# Shaping an antibody against a DUF305 protein

The target is a DUF305 domain-containing protein from Alphaproteobacteria: MQNYRIDNLHPEISMKPALLAAFLLAPLPLLAQEADHSGHMMHGNESPATMAFMEANMKMHGAMEIEYTGDADIDFVRGMIAHHQGAIDMARVVLEHGDDPEVKKLAEEIIAAQESEIRWMTEWLEKNGG

The starting antibody Fv, numbered sequentially along each chain: VH: EVQLVQSGAEVKKPGSSVKVSCKASGYTFRYYDISWVRQAPGQGLEWMGEISPLSGITYYAQKFQGRVTITADESTSTAYMELSSLRSEDTAVYYCARDDATDYGPLYWGQGTLVTVSS VL: NFMLTQPHSVSESPGKTVTISCTRSSGSIGSGFVQWYQQRPGSAPTTVIYRDSYRLSGVPDRFSGSIDSSSNSASLTISGLKTEDEADYYCQSYDYIYMRAVFGGGTKLTVL

All structures and outcomes here come from computation rather than experiment.

## The heavy-chain loops and their light-chain partners

Q: What comes of arginine in place of heavy-chain Ser52 and Ser55, tryptophan in place of heavy-chain Ala101, and glutamine in place of light-chain Ile97?

A: This candidate ranks far below the start, which remains the incumbent. Both serines originally hydrogen-bond to target Glu115. Bulkier residues may crowd the site, but the model cannot place the mutant reliably.

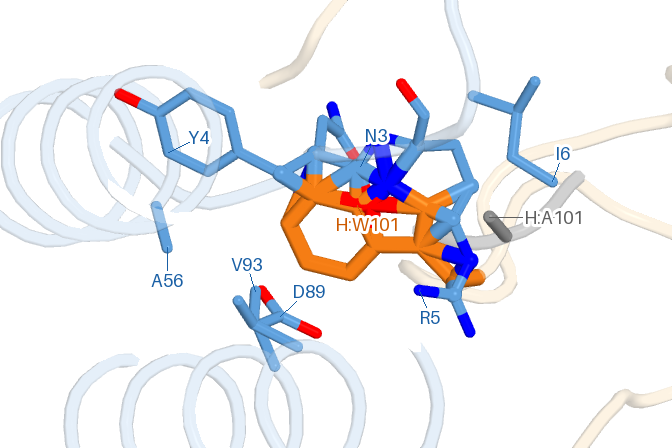
Tryptophan (orange) in place of heavy-chain Ala101 (gray), with target residues (blue) including Ala56, Asp89 and Val93. Here and below, any dashes link polar atoms that lie close in one sampled model; the description keeps to bonds found in a majority of the models.

Q: How about asparagine in place of heavy-chain Thr102, leucine in place of light-chain Ser31, and lysine in place of light-chain Arg100?

A: These mutations are expected to hurt. Leucine gains packing against target Ala63, probably too little to repay losing threonine's contacts with target Lys59 and Asp89 and arginine's salt bridge to target Glu126.

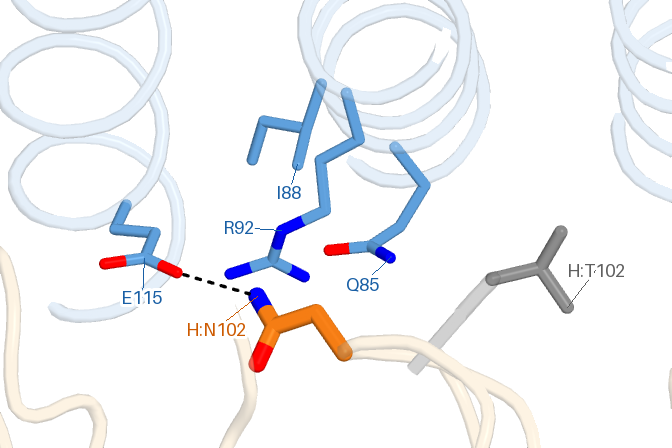
Asparagine in place of heavy-chain Thr102 near target Gln85 and Arg92, with the old binder overlaid on the new pose.

Q: What does glutamine in place of light-chain Met99 do alone?

A: It is predicted to strengthen binding and is carried forward. Glutamine preserves methionine's packing on target Ile118 and, as the antibody shifts, meets target Asn3 and hydrogen-bonds to target Gln85. Its amide seems suited to this partly polar patch.

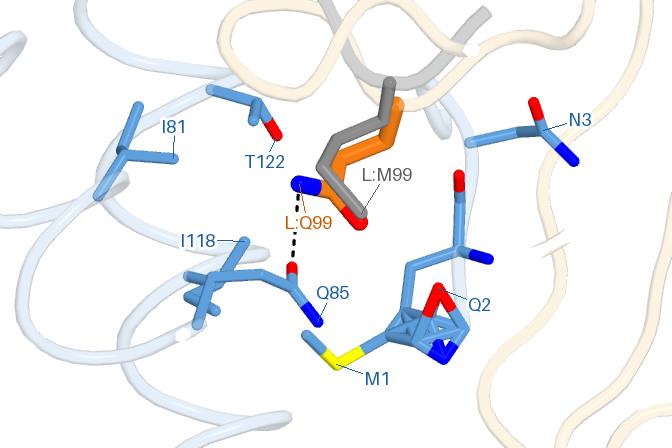
Glutamine in place of light-chain Met99, with target Asn3, Gln85 and Ile118.

Q: What follows from heavy-chain glutamine in place of Tyr31, tryptophan in place of Ile57 and asparagine in place of Thr102, plus tryptophan in place of light-chain Arg100?

A: The modelled interaction gets much weaker. Heavy-chain position 31 loses hydrogen bonds to target Arg92 and Glu108, while neither tryptophan finds new partners. The pose also moves, so blame is hard to assign.

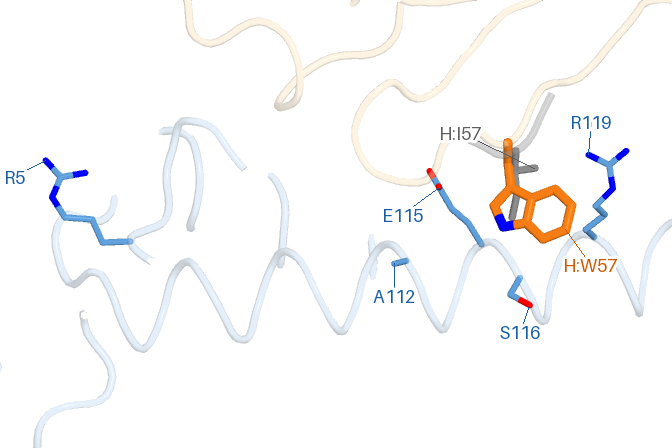
Tryptophan in place of heavy-chain Ile57, with target Glu115, Ser116 and Arg119.

Q: And phenylalanine in place of light-chain Gln99?

A: The candidate ranks far lower. The ring lies against target Ile81, Gln85 and Ile118 but cannot reproduce glutamine's hydrogen bond. Since methionine also trails glutamine, polarity appears more useful here than hydrophobic surface.

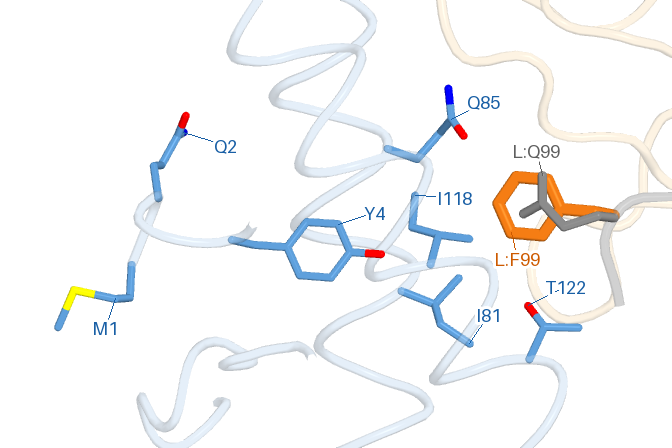
Phenylalanine in place of light-chain Gln99, with target Ile81, Gln85 and Ile118.

Q: What about heavy-chain phenylalanine in place of Arg30, tryptophan in place of Tyr31 and methionine in place of Ala101, with lysine in place of light-chain Arg51?

A: Binding is much less likely, by the model. The replaced arginines form the incumbent's salt bridges to target Glu108 and Glu55. Disturbing those could be costly, though the new pose is too uncertain to tell.

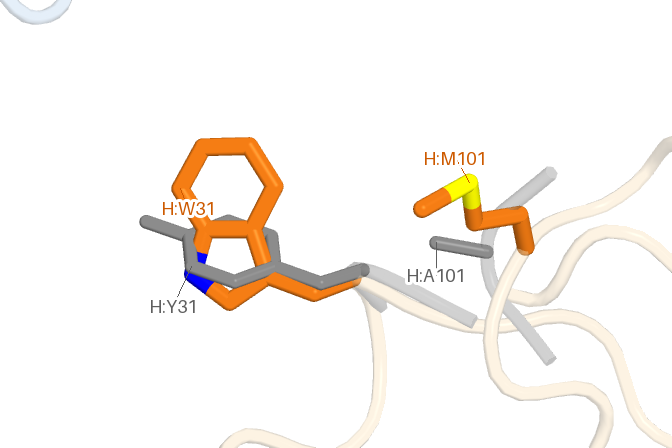
Tryptophan in place of heavy-chain Tyr31 and methionine in place of heavy-chain Ala101, with the old binder overlaid on the new pose.

## Around target Gln85 and Asp89

Q: How does the antibody fare with heavy-chain proline in place of Thr58 and serine in place of Thr102, plus tryptophan in place of light-chain Ser31?

A: It ranks lower. Proline's backbone accepts a hydrogen bond from target Arg119, and tryptophan reaches target Glu65 and Ile66. Serine, lacking threonine's methyl group, loses packing on target Asp89, which may contribute to the decline.

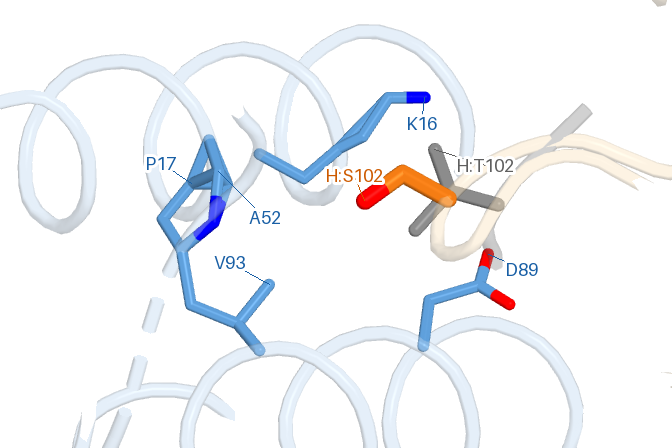
Serine in place of heavy-chain Thr102, with target Asp89 and Val93.

Q: What happens with tryptophan in place of heavy-chain Tyr104?

A: Predicted binding hardly changes, and tyrosine stays. Tryptophan keeps the hydrogen bond to target Asp89 but drops those to target Gln85 and Arg92. New packing against target Lys59 may compensate.

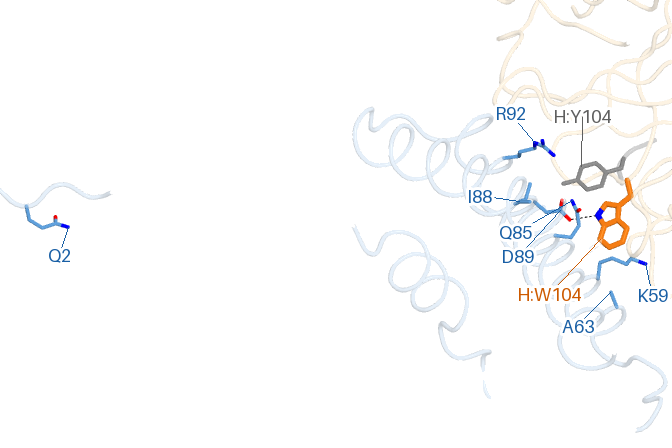
Tryptophan in place of heavy-chain Tyr104, with target Lys59, Gln85, Asp89 and Arg92.

## The second loops and the third light-chain loop

Q: What of heavy-chain glutamine in place of Glu50 and arginine in place of Tyr59, with arginine in place of light-chain Tyr98?

A: Together they are predicted to weaken binding. Heavy-chain Tyr59's packing on target Tyr4 and Arg5 disappears, as does light-chain Tyr98's hydrogen bond to the backbone of target Gly130. Neither arginine finds a firm substitute.

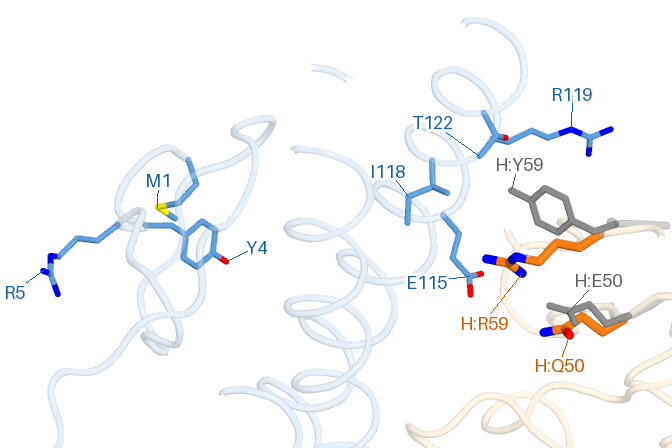
Heavy-chain arginine in place of Tyr59 and glutamine in place of Glu50, with target Tyr4, Arg5 and Glu115.

Q: How does proline in place of light-chain Leu56 compare?

A: It ranks about level, leaving the incumbent unchanged. Neither residue consistently touches the target, which probably explains the indifference.

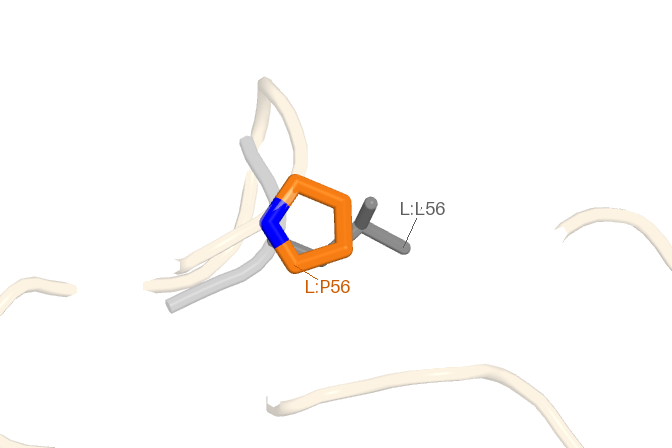
Proline in place of light-chain Leu56.

Q: And asparagine in place of heavy-chain Thr102, with leucine in place of both light-chain Tyr96 and Gln99?

A: The modelled interaction gets weaker. Both light-chain positions let go of target Gln85, although Leu96 finds target Lys59 and Ala63. Asparagine only grazes target Asp89. The result fits a polar preference at position 99 without isolating it.

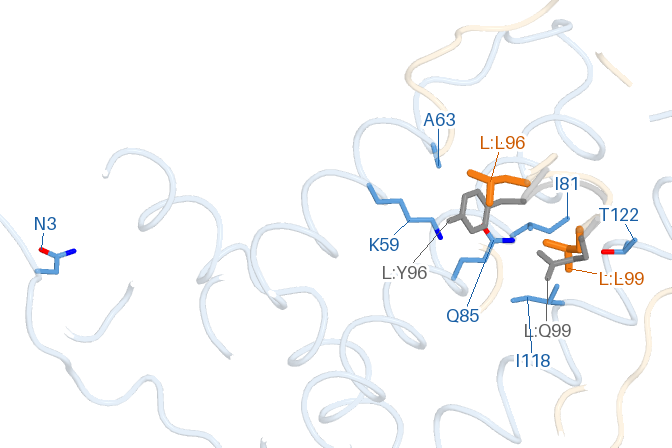
Leucine in place of light-chain Tyr96 and Gln99, with target Lys59, Gln85 and Ile118.

## Around target Lys59 and Glu55

Q: What results from heavy-chain isoleucine in place of Leu54 and lysine in place of Tyr104, with light-chain lysine in place of Gly30 and alanine in place of Gly32?

A: This candidate ranks higher and becomes the incumbent. Tyrosine's hydrogen bonds vanish, but in the shifted pose heavy-chain Asp103 forms a salt bridge with target Lys59, and the backbone of light-chain Ile97 hydrogen-bonds to target Thr122. Heavy-chain Ile54 rests against target Ile111 and Ala112, while the other new residues make only glancing contact. The gain may therefore come from repositioning.

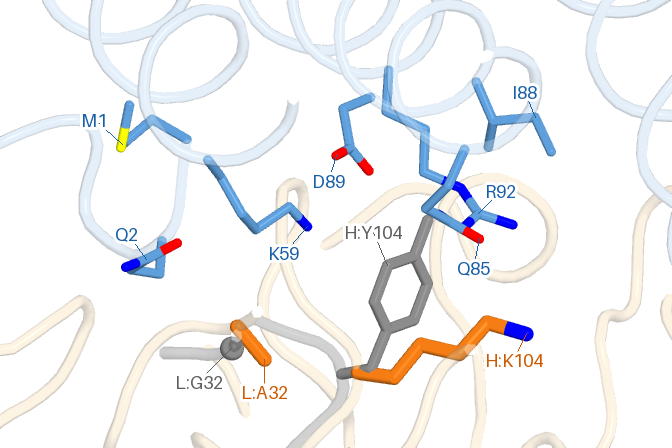
Lysine in place of heavy-chain Tyr104 and alanine in place of light-chain Gly32, with target Lys59, Gln85 and Asp89.

Q: How about leucine in place of heavy-chain Tyr32, with light-chain glutamine in place of Ala32 and methionine in place of Tyr98?

A: The combination is expected to hurt. Removing the tyrosines sacrifices hydrogen bonds to target Glu96 and Gly130, along with close packing on target Glu96 and Glu126. The salt bridge to target Lys59 also breaks.

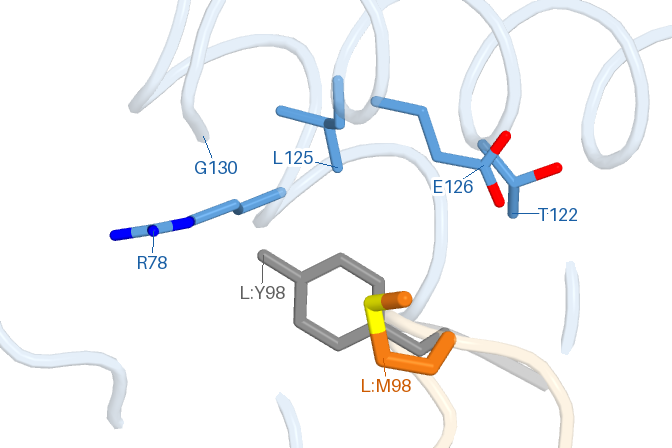
Methionine in place of light-chain Tyr98, with target Glu126 and Gly130.

Q: What does asparagine in place of light-chain Arg51 do?

A: The candidate is about as likely to bind, by the model, and arginine stays. The shorter, neutral side chain gives up the salt bridge to target Glu55, suggesting that this pairing contributes little.

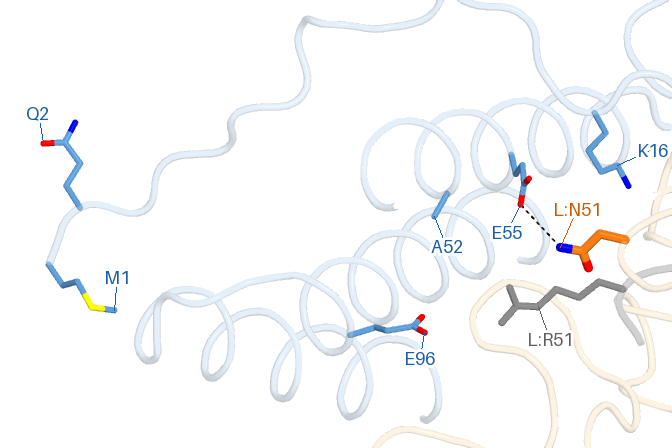
Asparagine in place of light-chain Arg51, with target Ala52 and Glu55.

## Between target Arg92 and Glu115

Q: What comes of heavy-chain valine in place of Asp33 and leucine in place of Asp99, with asparagine in place of light-chain Asp52?

A: These mutations are expected to help and are kept. Valine forfeits a salt bridge to target Arg92 but removes a negative charge beside target Glu115; the other mutated positions have no lasting target contact before or after. Heavy-chain Ser52 now hydrogen-bonds to target Arg92, and light-chain Lys30 pairs with target Glu65. Meanwhile, the salt bridge to target Glu55 and heavy-chain Thr102's packing on target Asp89 lapse. Relief of repulsion is plausible, but no mutation can claim sole credit.

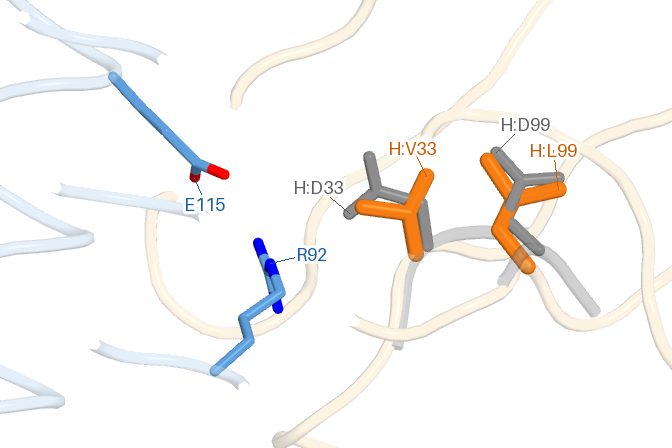
Heavy-chain valine in place of Asp33 and leucine in place of Asp99, with target Arg92 and Glu115.

## The whole interface

The best design ranks far above the start. It carries heavy-chain Val33, Ile54, Leu99 and Lys104, and light-chain Lys30, Ala32, Asn52 and Gln99.

Its sequence is: VH: EVQLVQSGAEVKKPGSSVKVSCKASGYTFRYYVISWVRQAPGQGLEWMGEISPISGITYYAQKFQGRVTITADESTSTAYMELSSLRSEDTAVYYCARLDATDKGPLYWGQGTLVTVSS VL: NFMLTQPHSVSESPGKTVTISCTRSSGSIKSAFVQWYQQRPGSAPTTVIYRNSYRLSGVPDRFSGSIDSSSNSASLTISGLKTEDEADYYCQSYDYIYQRAVFGGGTKLTVL

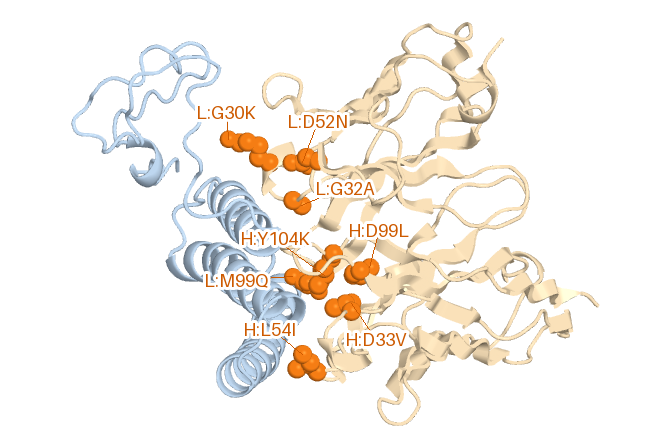
The final complex, with the target pale blue, the antibody pale orange and mutated side chains as orange spheres.

In the heavy chain, the predictions favor polar partners for the target's glutamates: Arg30 for Glu108, Tyr32 for Glu96, and small serines at 52 and 55 for Glu115. Hydrophobic Ile54 covers target Ile111, Tyr31 holds target Arg92 and Leu95, and Asp103 answers target Lys59.

In the light chain, they favor Lys30 opposite target Glu65, tyrosines at 96 and 98 for packing and hydrogen bonding, and glutamine at 99. That glutamine is the only improvement isolated by a single mutation, although it ends up against target Ile118 and Thr122 without its earlier hydrogen bond.

The predictions argue against phenylalanine at light-chain 99. More tentatively, since the evidence comes from combined mutations, they disfavor acid at heavy-chain 33, bulk at heavy-chain 52, 55 and 101, and replacing heavy-chain Thr102.